# Study Guide: A Two-Helix Minibinder on a CoA-Binding Domain Protein

The target is a CoA-binding domain-containing protein from the candidate division Zixibacteria.

Target sequence: MKDAVKKFVQSKTIAFYGASPGGKKFGNAVYKTLRKNDYNLIPVHPTADTIEGDKAYSNPESLPVKPEAAFICMKPDKAETVIDQLAEGGIKRIWFQQGADFANAIKKAEAAGIETVSGKCILMYAEPVTGLHAFHRWLWKLLGKY

Starting binder, 67 residues: SEEARQRILRELRRQKEISDRIFNELQAIYLEMPEDDPGAGPLARLLMAVVEFSQILDFLYEVVAHL

The two are predicted to dock like this:
Amino acid sequence: MKDAVKKFVQSKTIAFYGASPGGKKFGNAVYKTLRKNDYNLIPVHPTADTIEGDKAYSNPESLPVKPEAAFICMKPDKAETVIDQLAEGGIKRIWFQQGADFANAIKKAEAAGIETVSGKCILMYAEPVTGLHAFHRWLWKLLGKY
Amino acid sequence: SEEARQRILRELRRQKEISDRIFNELQAIYLEMPEDDPGAGPLARLLMAVVEFSQILDFLYEVVAHL
Repeated sequence: MKDAVKKFVQSKTIAFYGASPGGKKFGNAVYKTLRKNDYNLIPVHPTADTIEGDKAYSNPESLPVKPEAAFICMKPDKAETVIDQLAEGGIKRIWFQQGADFANAIKKAEAAGIETVSGKCILMYAEPVTGLHAFHRWLWKLLGKY
Repeated sequence: SEEARQRILRELRRQKEISDRIFNELQAIYLEMPEDDPGAGPLARLLMAVVEFSQILDFLYEVVAHL
């Protein structure tokens, strides 16, 4: 599990499922935060042309780059429906965002040889989580002590 | 004292566990909401605030653990 988390957050190009074109979903907040941390996010959405100002794609086969990592922040039944396309697209690692029971999707992904992370919020582990200093300065700014 | 430090570490772990439960319960409510529910936006912001609080708890734990 630790190795899976580390491998995932070291993957700087991520297929991102769960952000909406309206920008109001929790997935959009995660998207924007990861982008600020220099992740190259490729949003996947069935119908949207753009998400958060980035070009969106309807499936992983149409992506301009073939990432090895996918992040899923959507309902478990929807997550289950995208596993086959992720496996066919060469995805090696999937992060299922904390807060939902992805047991069926996880079982399907692992049967396809995909390494999974679940039950954890990606924002707690994503780079830059380097050095206490960077996080410390963020906290000091939040508390008004900087 | 070492005793006080260990008490603080135990409390921080307890608060983190509570924060995780709160996140999970709020997320479950959020996932069942229609997209046009007027509460969906505010709840998404609340979820993010809980994440930020959890980050603070992790930081405090690390500081106290290394005093």

All structures and binding outcomes here come from computation; nothing was measured in a laboratory.

The site combines greasy target residues (F26, L123, M124, L139, W140) with polar loops carrying K24, K25, K75 and Q98. The binder lays two helices, joined by a loop, across it. Each variant below is made from the working design, the best so far, and replaces it only if predicted to bind better.

## K25 and the far end of helix 2

Problem: The first variant combines N24H on helix 1, E35K in the loop and D58E on helix 2. How does it fare?

Solution: It underperforms the starting design in silico, so the start remains the working design. There, N24 hydrogen-bonds to the target's Q98, E35 forms a salt bridge with K25, and D58 grazes M124. The variant has no reliably modelled pose, so its new contacts can't be read. One plausible factor is charge: K35 would repel K25.

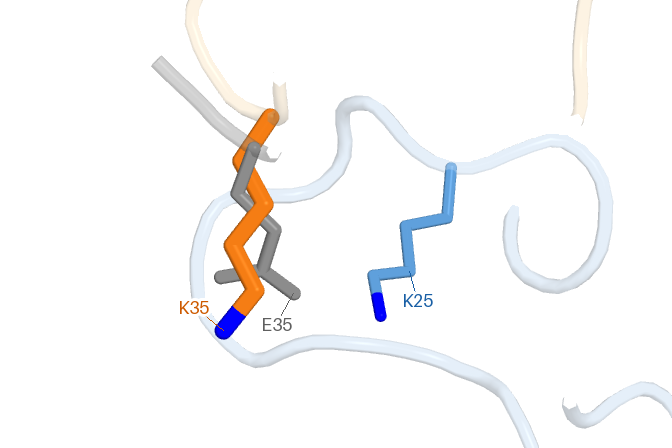
E35K, with the old side chain gray, the new one orange and the target's K25 blue. These views use one predicted model apiece and draw its polar contacts as dashes; the text goes by what most predictions agree on, which may be fewer bonds.

Problem: I56R is a single swap on helix 2. What does a long, charged side chain do here?

Solution: It is predicted to boost binding, and R56 joins the working design. Neither I56 nor R56 holds a steady contact with the target, so the contacts don't explain the gain.

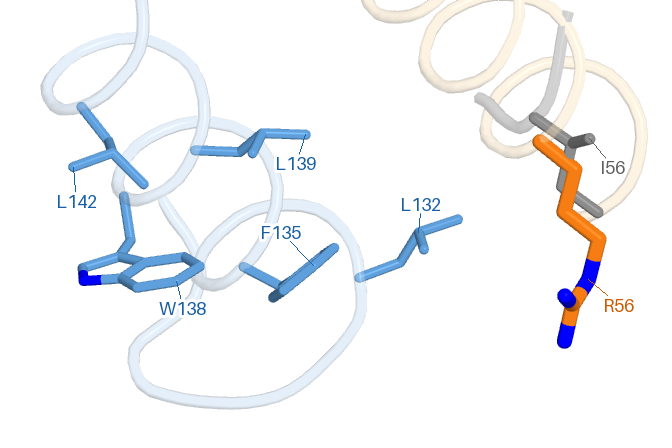
I56R, with the target's L132, F135, W138, L139 and L142.

Problem: Next come E35L in the loop, with A44V and Q55N on helix 2. Do these modest changes of size and polarity matter?

Solution: Predicted affinity falls sharply, and the working design stands. In it, E35 pairs with K25, A44 packs against F26, and Q55 hydrogen-bonds to the backbone of L123 while touching M124. The variant's placement is too uncertain to compare. Losing the negative charge opposite K25 may contribute, but the three swaps can't be separated.

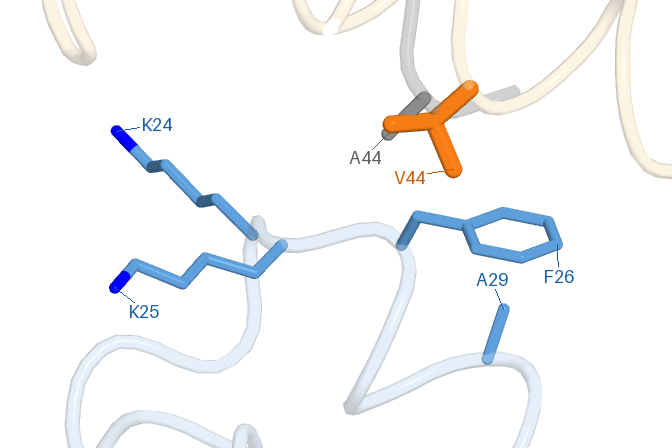
A44V, with the target's K24, K25, F26 and A29.

Problem: F59L, E62N and H66K all fall near the end of helix 2. What happens when they change together?

Solution: The set is predicted to be neutral, and it is not carried forward. In the working design's model none of the three old residues has a steady target contact. Afterward only K66 comes near the target, grazing L142, which fits the lack of effect.

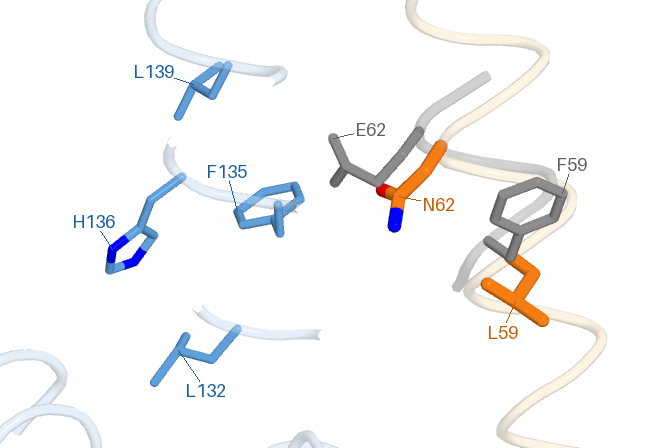
F59L and E62N, with the target's L132, F135, H136 and L139.

## The F26 patch and its lysine neighbors

Problem: N24I on helix 1, E35I in the loop and L47Y on helix 2 are tried together. Can greasier or larger side chains serve here?

Solution: This variant is strongly deleterious by prediction, so nothing changes in the working design. N24 had bonded to Q98, E35 had paired with K25, and L47 had packed on F26. No dependable pose replaces these contacts. Isoleucine can't make the polar side-chain contacts of N24 or E35, a likely part of the loss.

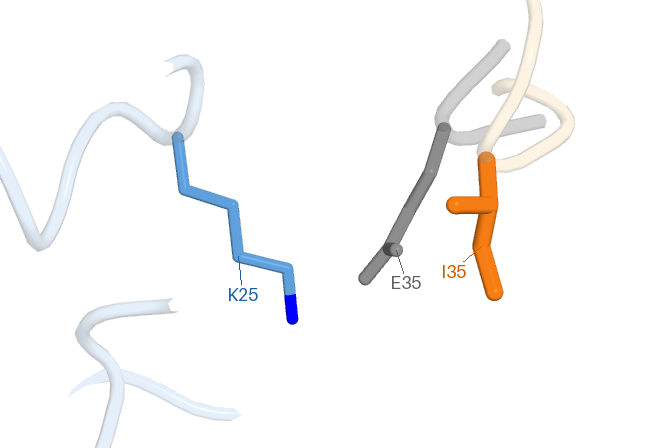
E35I, laid onto the earlier design's pose, with the target's K25.

Problem: M48L, R56L and F59A change three positions along helix 2. What does the trio do?

Solution: It is expected to hurt binding badly, and the working design keeps M48, R56 and F59. M48 had packed on F26, A29 and L123; the other two had no steady contact. The variant's pose is unresolved, so the loss can't be assigned, though leucine's different shape may fit the M48 pocket less well.

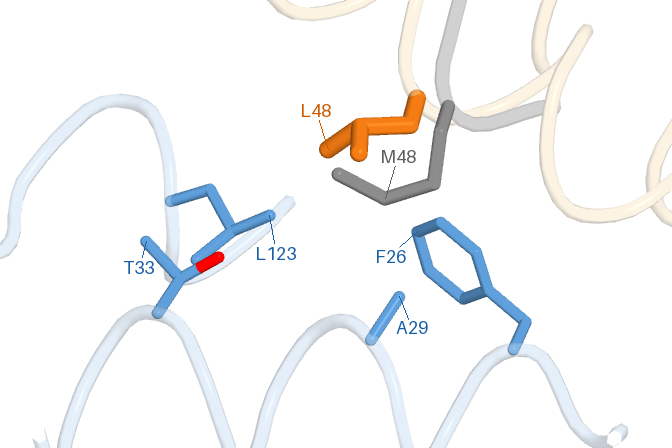
M48L, with the target's F26, A29, T33 and L123.

Problem: Y30D and L31I sit side by side on helix 1, and L47I faces them from helix 2. How does this set compare?

Solution: It far outperforms the working design in silico, and all three swaps are carried forward. D30 keeps the side-chain hydrogen bond to F26's backbone and the packing on F26, while its own backbone now bonds to K25. I31 gives up a backbone bond to K75 but packs on K75 and A100; I47 still packs on F26. Elsewhere, E32 gains a salt bridge with K75, while M48 loses F26 and A29. An acidic residue near K25 is a plausible help, but no variant isolates it.

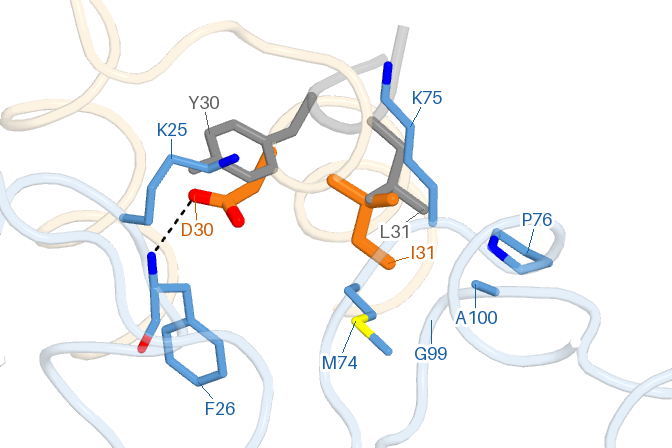
Y30D and L31I, with the target's K25, F26, M74, K75, P76, G99 and A100.

Problem: N24H and A28R on helix 1 are joined by E35Y in the loop. Can aromatic or bulky groups take over?

Solution: Predicted affinity falls, and the swaps are dropped. H24 trades the bond to Q98 for packing on G99, and R28, like A28, only brushes G99. Y35 still packs on S20, G22 and K25 but loses E35's hydrogen bonds to S20 and G22's backbone. The lost polar contacts probably outweigh the packing that M48 regains on F26 and A29.

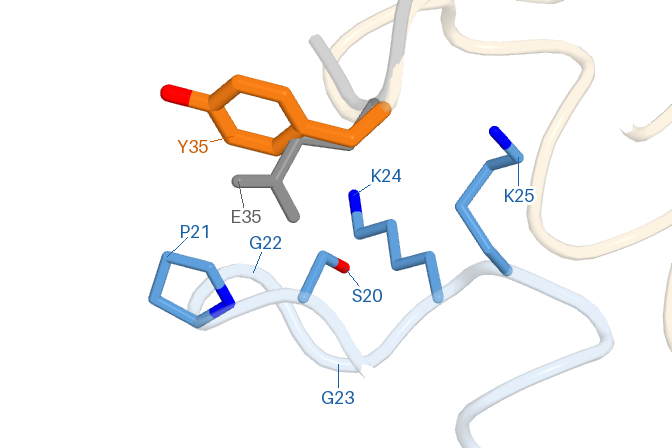
E35Y, with the target's S20, P21, G22, G23, K24 and K25.

## From the Q98 loop to M124

Problem: D30N on helix 1 accompanies Q55E and F59I on helix 2. How much do these near-matches change?

Solution: A great deal: the variant is predicted to diminish binding severely, and it is set aside. N30 keeps its hydrogen bonds but no longer packs on F26. E55 loses the bond to L123's backbone, though it still touches M124. I59 keeps F135 and H136 but not L139. Lost polar and greasy contacts together offer a reasonable explanation.

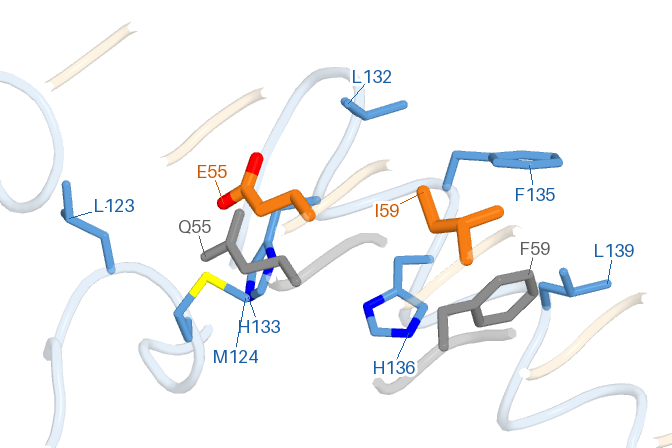
Q55E and F59I, with the target's L123, M124, L132, H133, F135, H136 and L139.

Problem: K16R, N24S and E32A all lie on helix 1. What do they do as a group?

Solution: The group is predicted to be beneficial and becomes part of the working design. S24 preserves the hydrogen bond to Q98, and R16 grazes M124 as K16 did. A32 gives up the salt bridge with K75. Meanwhile D20 gains a bond to Q98, A40 packs on K24 and M48 returns to F26, although E35 loses its bonds to S20 and G22. The new contacts may compensate for the lost ones; credit stays shared.

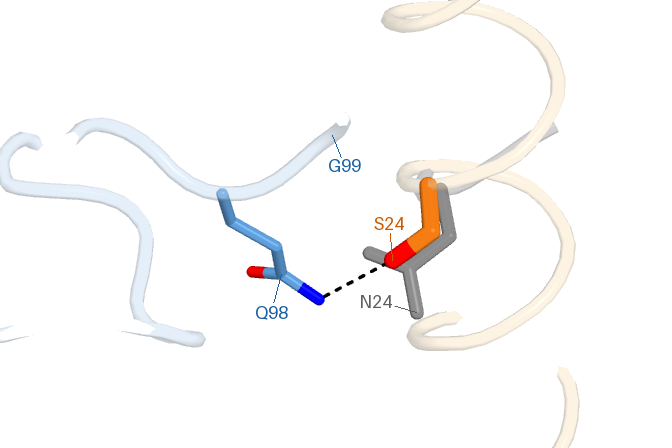
N24S, with the target's Q98 and G99.

Problem: R16K and D30N on helix 1 come with Q55N on helix 2. Do these conservative swaps hold up?

Solution: The variant underperforms, so R16, D30 and Q55 stay. Yet the listed contacts survive: N30 keeps its bonds and its packing on F26, and N55 keeps its bond to L123's backbone while also reaching V129. Contacts alone don't explain the drop. Losing D30's negative charge beside K25 is one possibility.

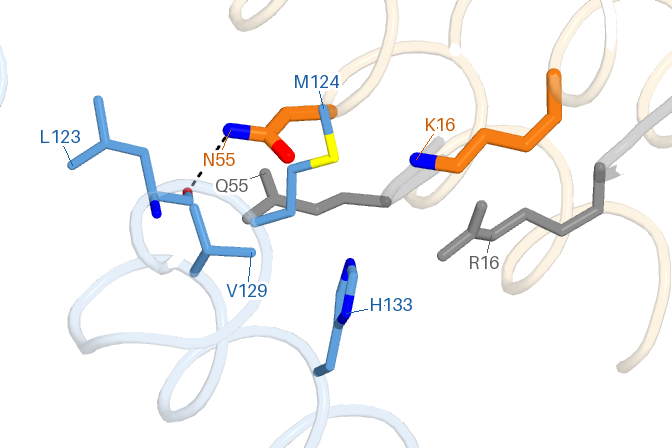
R16K and Q55N, with the target's L123, M124, V129 and H133.

Problem: D20L on helix 1 is paired with A44W and V51E on helix 2. Does a large aromatic at 44 find room?

Solution: The variant is predicted to be far worse, and the working design is unchanged. W44 does touch more of the target, adding K24 and A29 to K25 and F26, but the whole pose shifts. L20 loses its bond to Q98 and packs on M124, while E51 barely meets L123, where V51 had packed. A charge in that greasy spot is a likely burden.

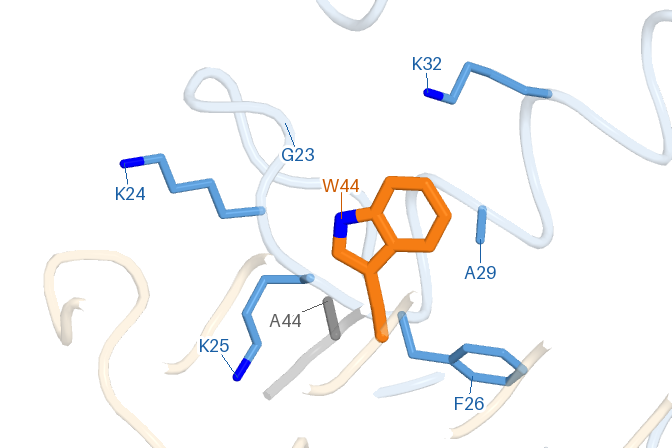
A44W, with the target's G23, K24, K25, F26, A29 and K32.

## The face of helix 1 and the connecting loop

Problem: Q27K is a single swap in the middle of helix 1. What does the added positive charge do?

Solution: It is expected to hurt, and Q27 stays. K27 still packs on F26 and G99, and nearby changes run both ways: E35 gains a bond to S20, while A40 loses K24. The contacts don't settle it, but another positive charge near a lysine-rich site may be unwelcome.

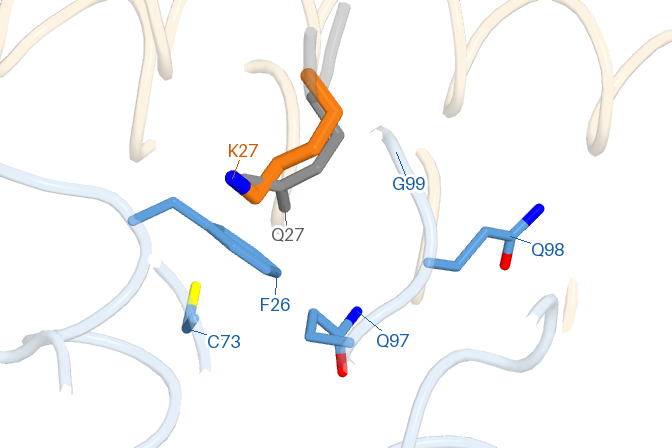
Q27K, with the target's F26, C73, Q97, Q98 and G99.

Problem: I31V on helix 1, E35K in the loop and D58L on helix 2 are combined. What follows?

Solution: Predicted affinity falls steeply, and none of the swaps is kept. I31 had packed on K75 and G99, E35 on S20, and D58 had skimmed M124. The variant yields no trustworthy pose. A lysine at 35, near K24 and K25, again risks charge repulsion, but the cause isn't isolated.

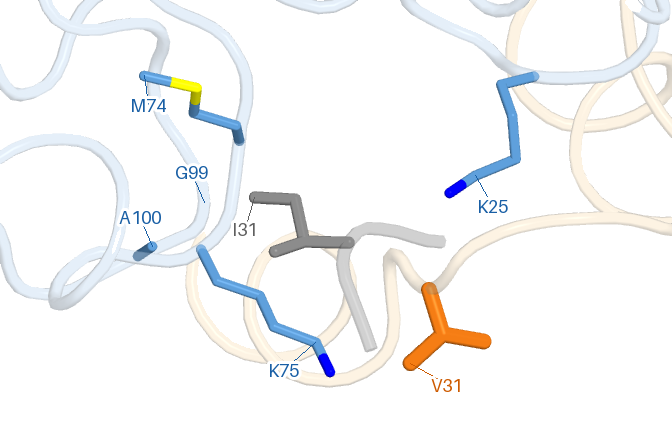
I31V, laid onto the earlier design's pose, with the target's K25, M74, K75, G99 and A100.

Problem: P34D changes one loop residue just after helix 1. Does it matter?

Solution: It makes essentially no difference by prediction, so P34 is retained. P34 only brushes K25, and D34 has no steady contact, which suits a neutral result.

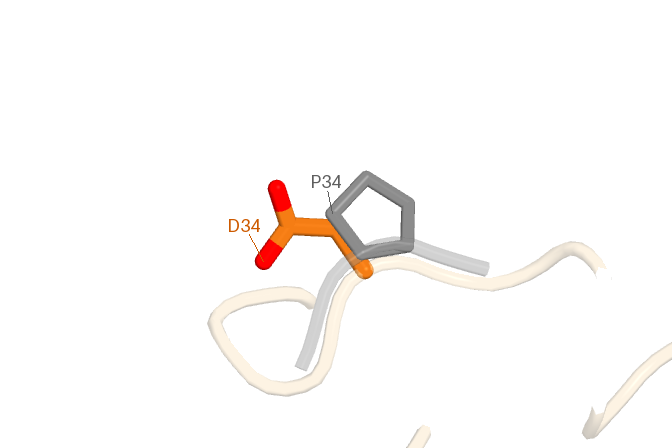
P34D, with no target residue close enough to be drawn.

Problem: A32E on helix 1, E35T in the loop and V63Y on helix 2 are tried together. How do they rank?

Solution: Far below the working design in silico, so A32, E35 and V63 remain. Those residues had made only a light touch on K75, packing on S20 and a light touch on W140, respectively. With no firm pose for the variant, the contacts can't explain the size of the loss.

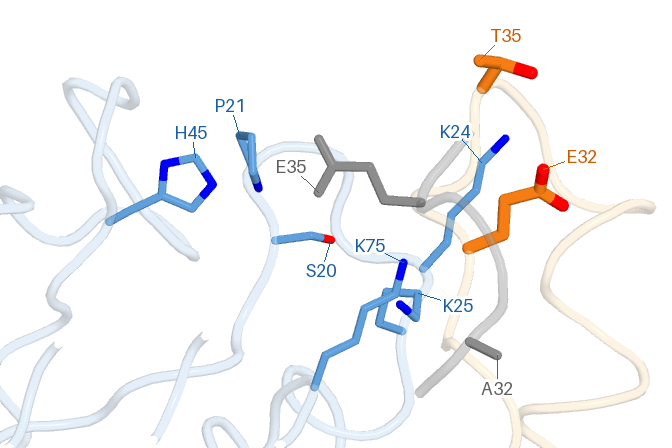
A32E and E35T, laid onto the earlier design's pose, with the target's S20, P21, K24, K25, H45 and K75.

## What this target wants from a binder

The overall best is the working design formed by adding K16R, N24S and E32A to the earlier gains. It is predicted to bind far better than the start.

Final design: SEEARQRILRELRRQREISDRIFSELQAIDIAMPEDDPGAGPLARLIMAVVEFSQRLDFLYEVVAHL

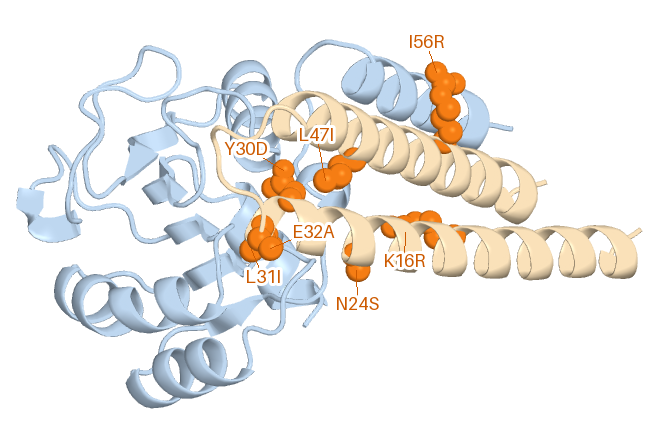
The whole final complex, target pale blue and binder pale orange, with side chains that differ from the start as orange spheres.

The predictions favor a greasy core: F23, I47 and M48 on F26, V51 on L123, and F59 on L139 and W140. A44 is best kept small, since the valine and tryptophan variants both fare far worse, though always alongside other swaps.

Around that core, small polar side chains suit Q98: S24 and D20 both bond to it. Q55 suits L123's backbone and M124; variants with asparagine or glutamate there lose, never in isolation. D30 fits beside F26 and K25, and both variants replacing it with asparagine rank lower.

At position 35, keeping glutamate is the safer choice: lysine, leucine, isoleucine, tyrosine and threonine all appear in losing sets. Q27 gives clearer evidence, because lysine alone lowers predicted binding. R56 also helps alone, for reasons the contacts don't show, while position 34 tolerates aspartate.

The predictions advise against adding positive charge near the lysines, placing charge against L123, or trading polar partners of Q98 for greasy ones. A salt bridge to K75 seems dispensable, since the best design lacks it.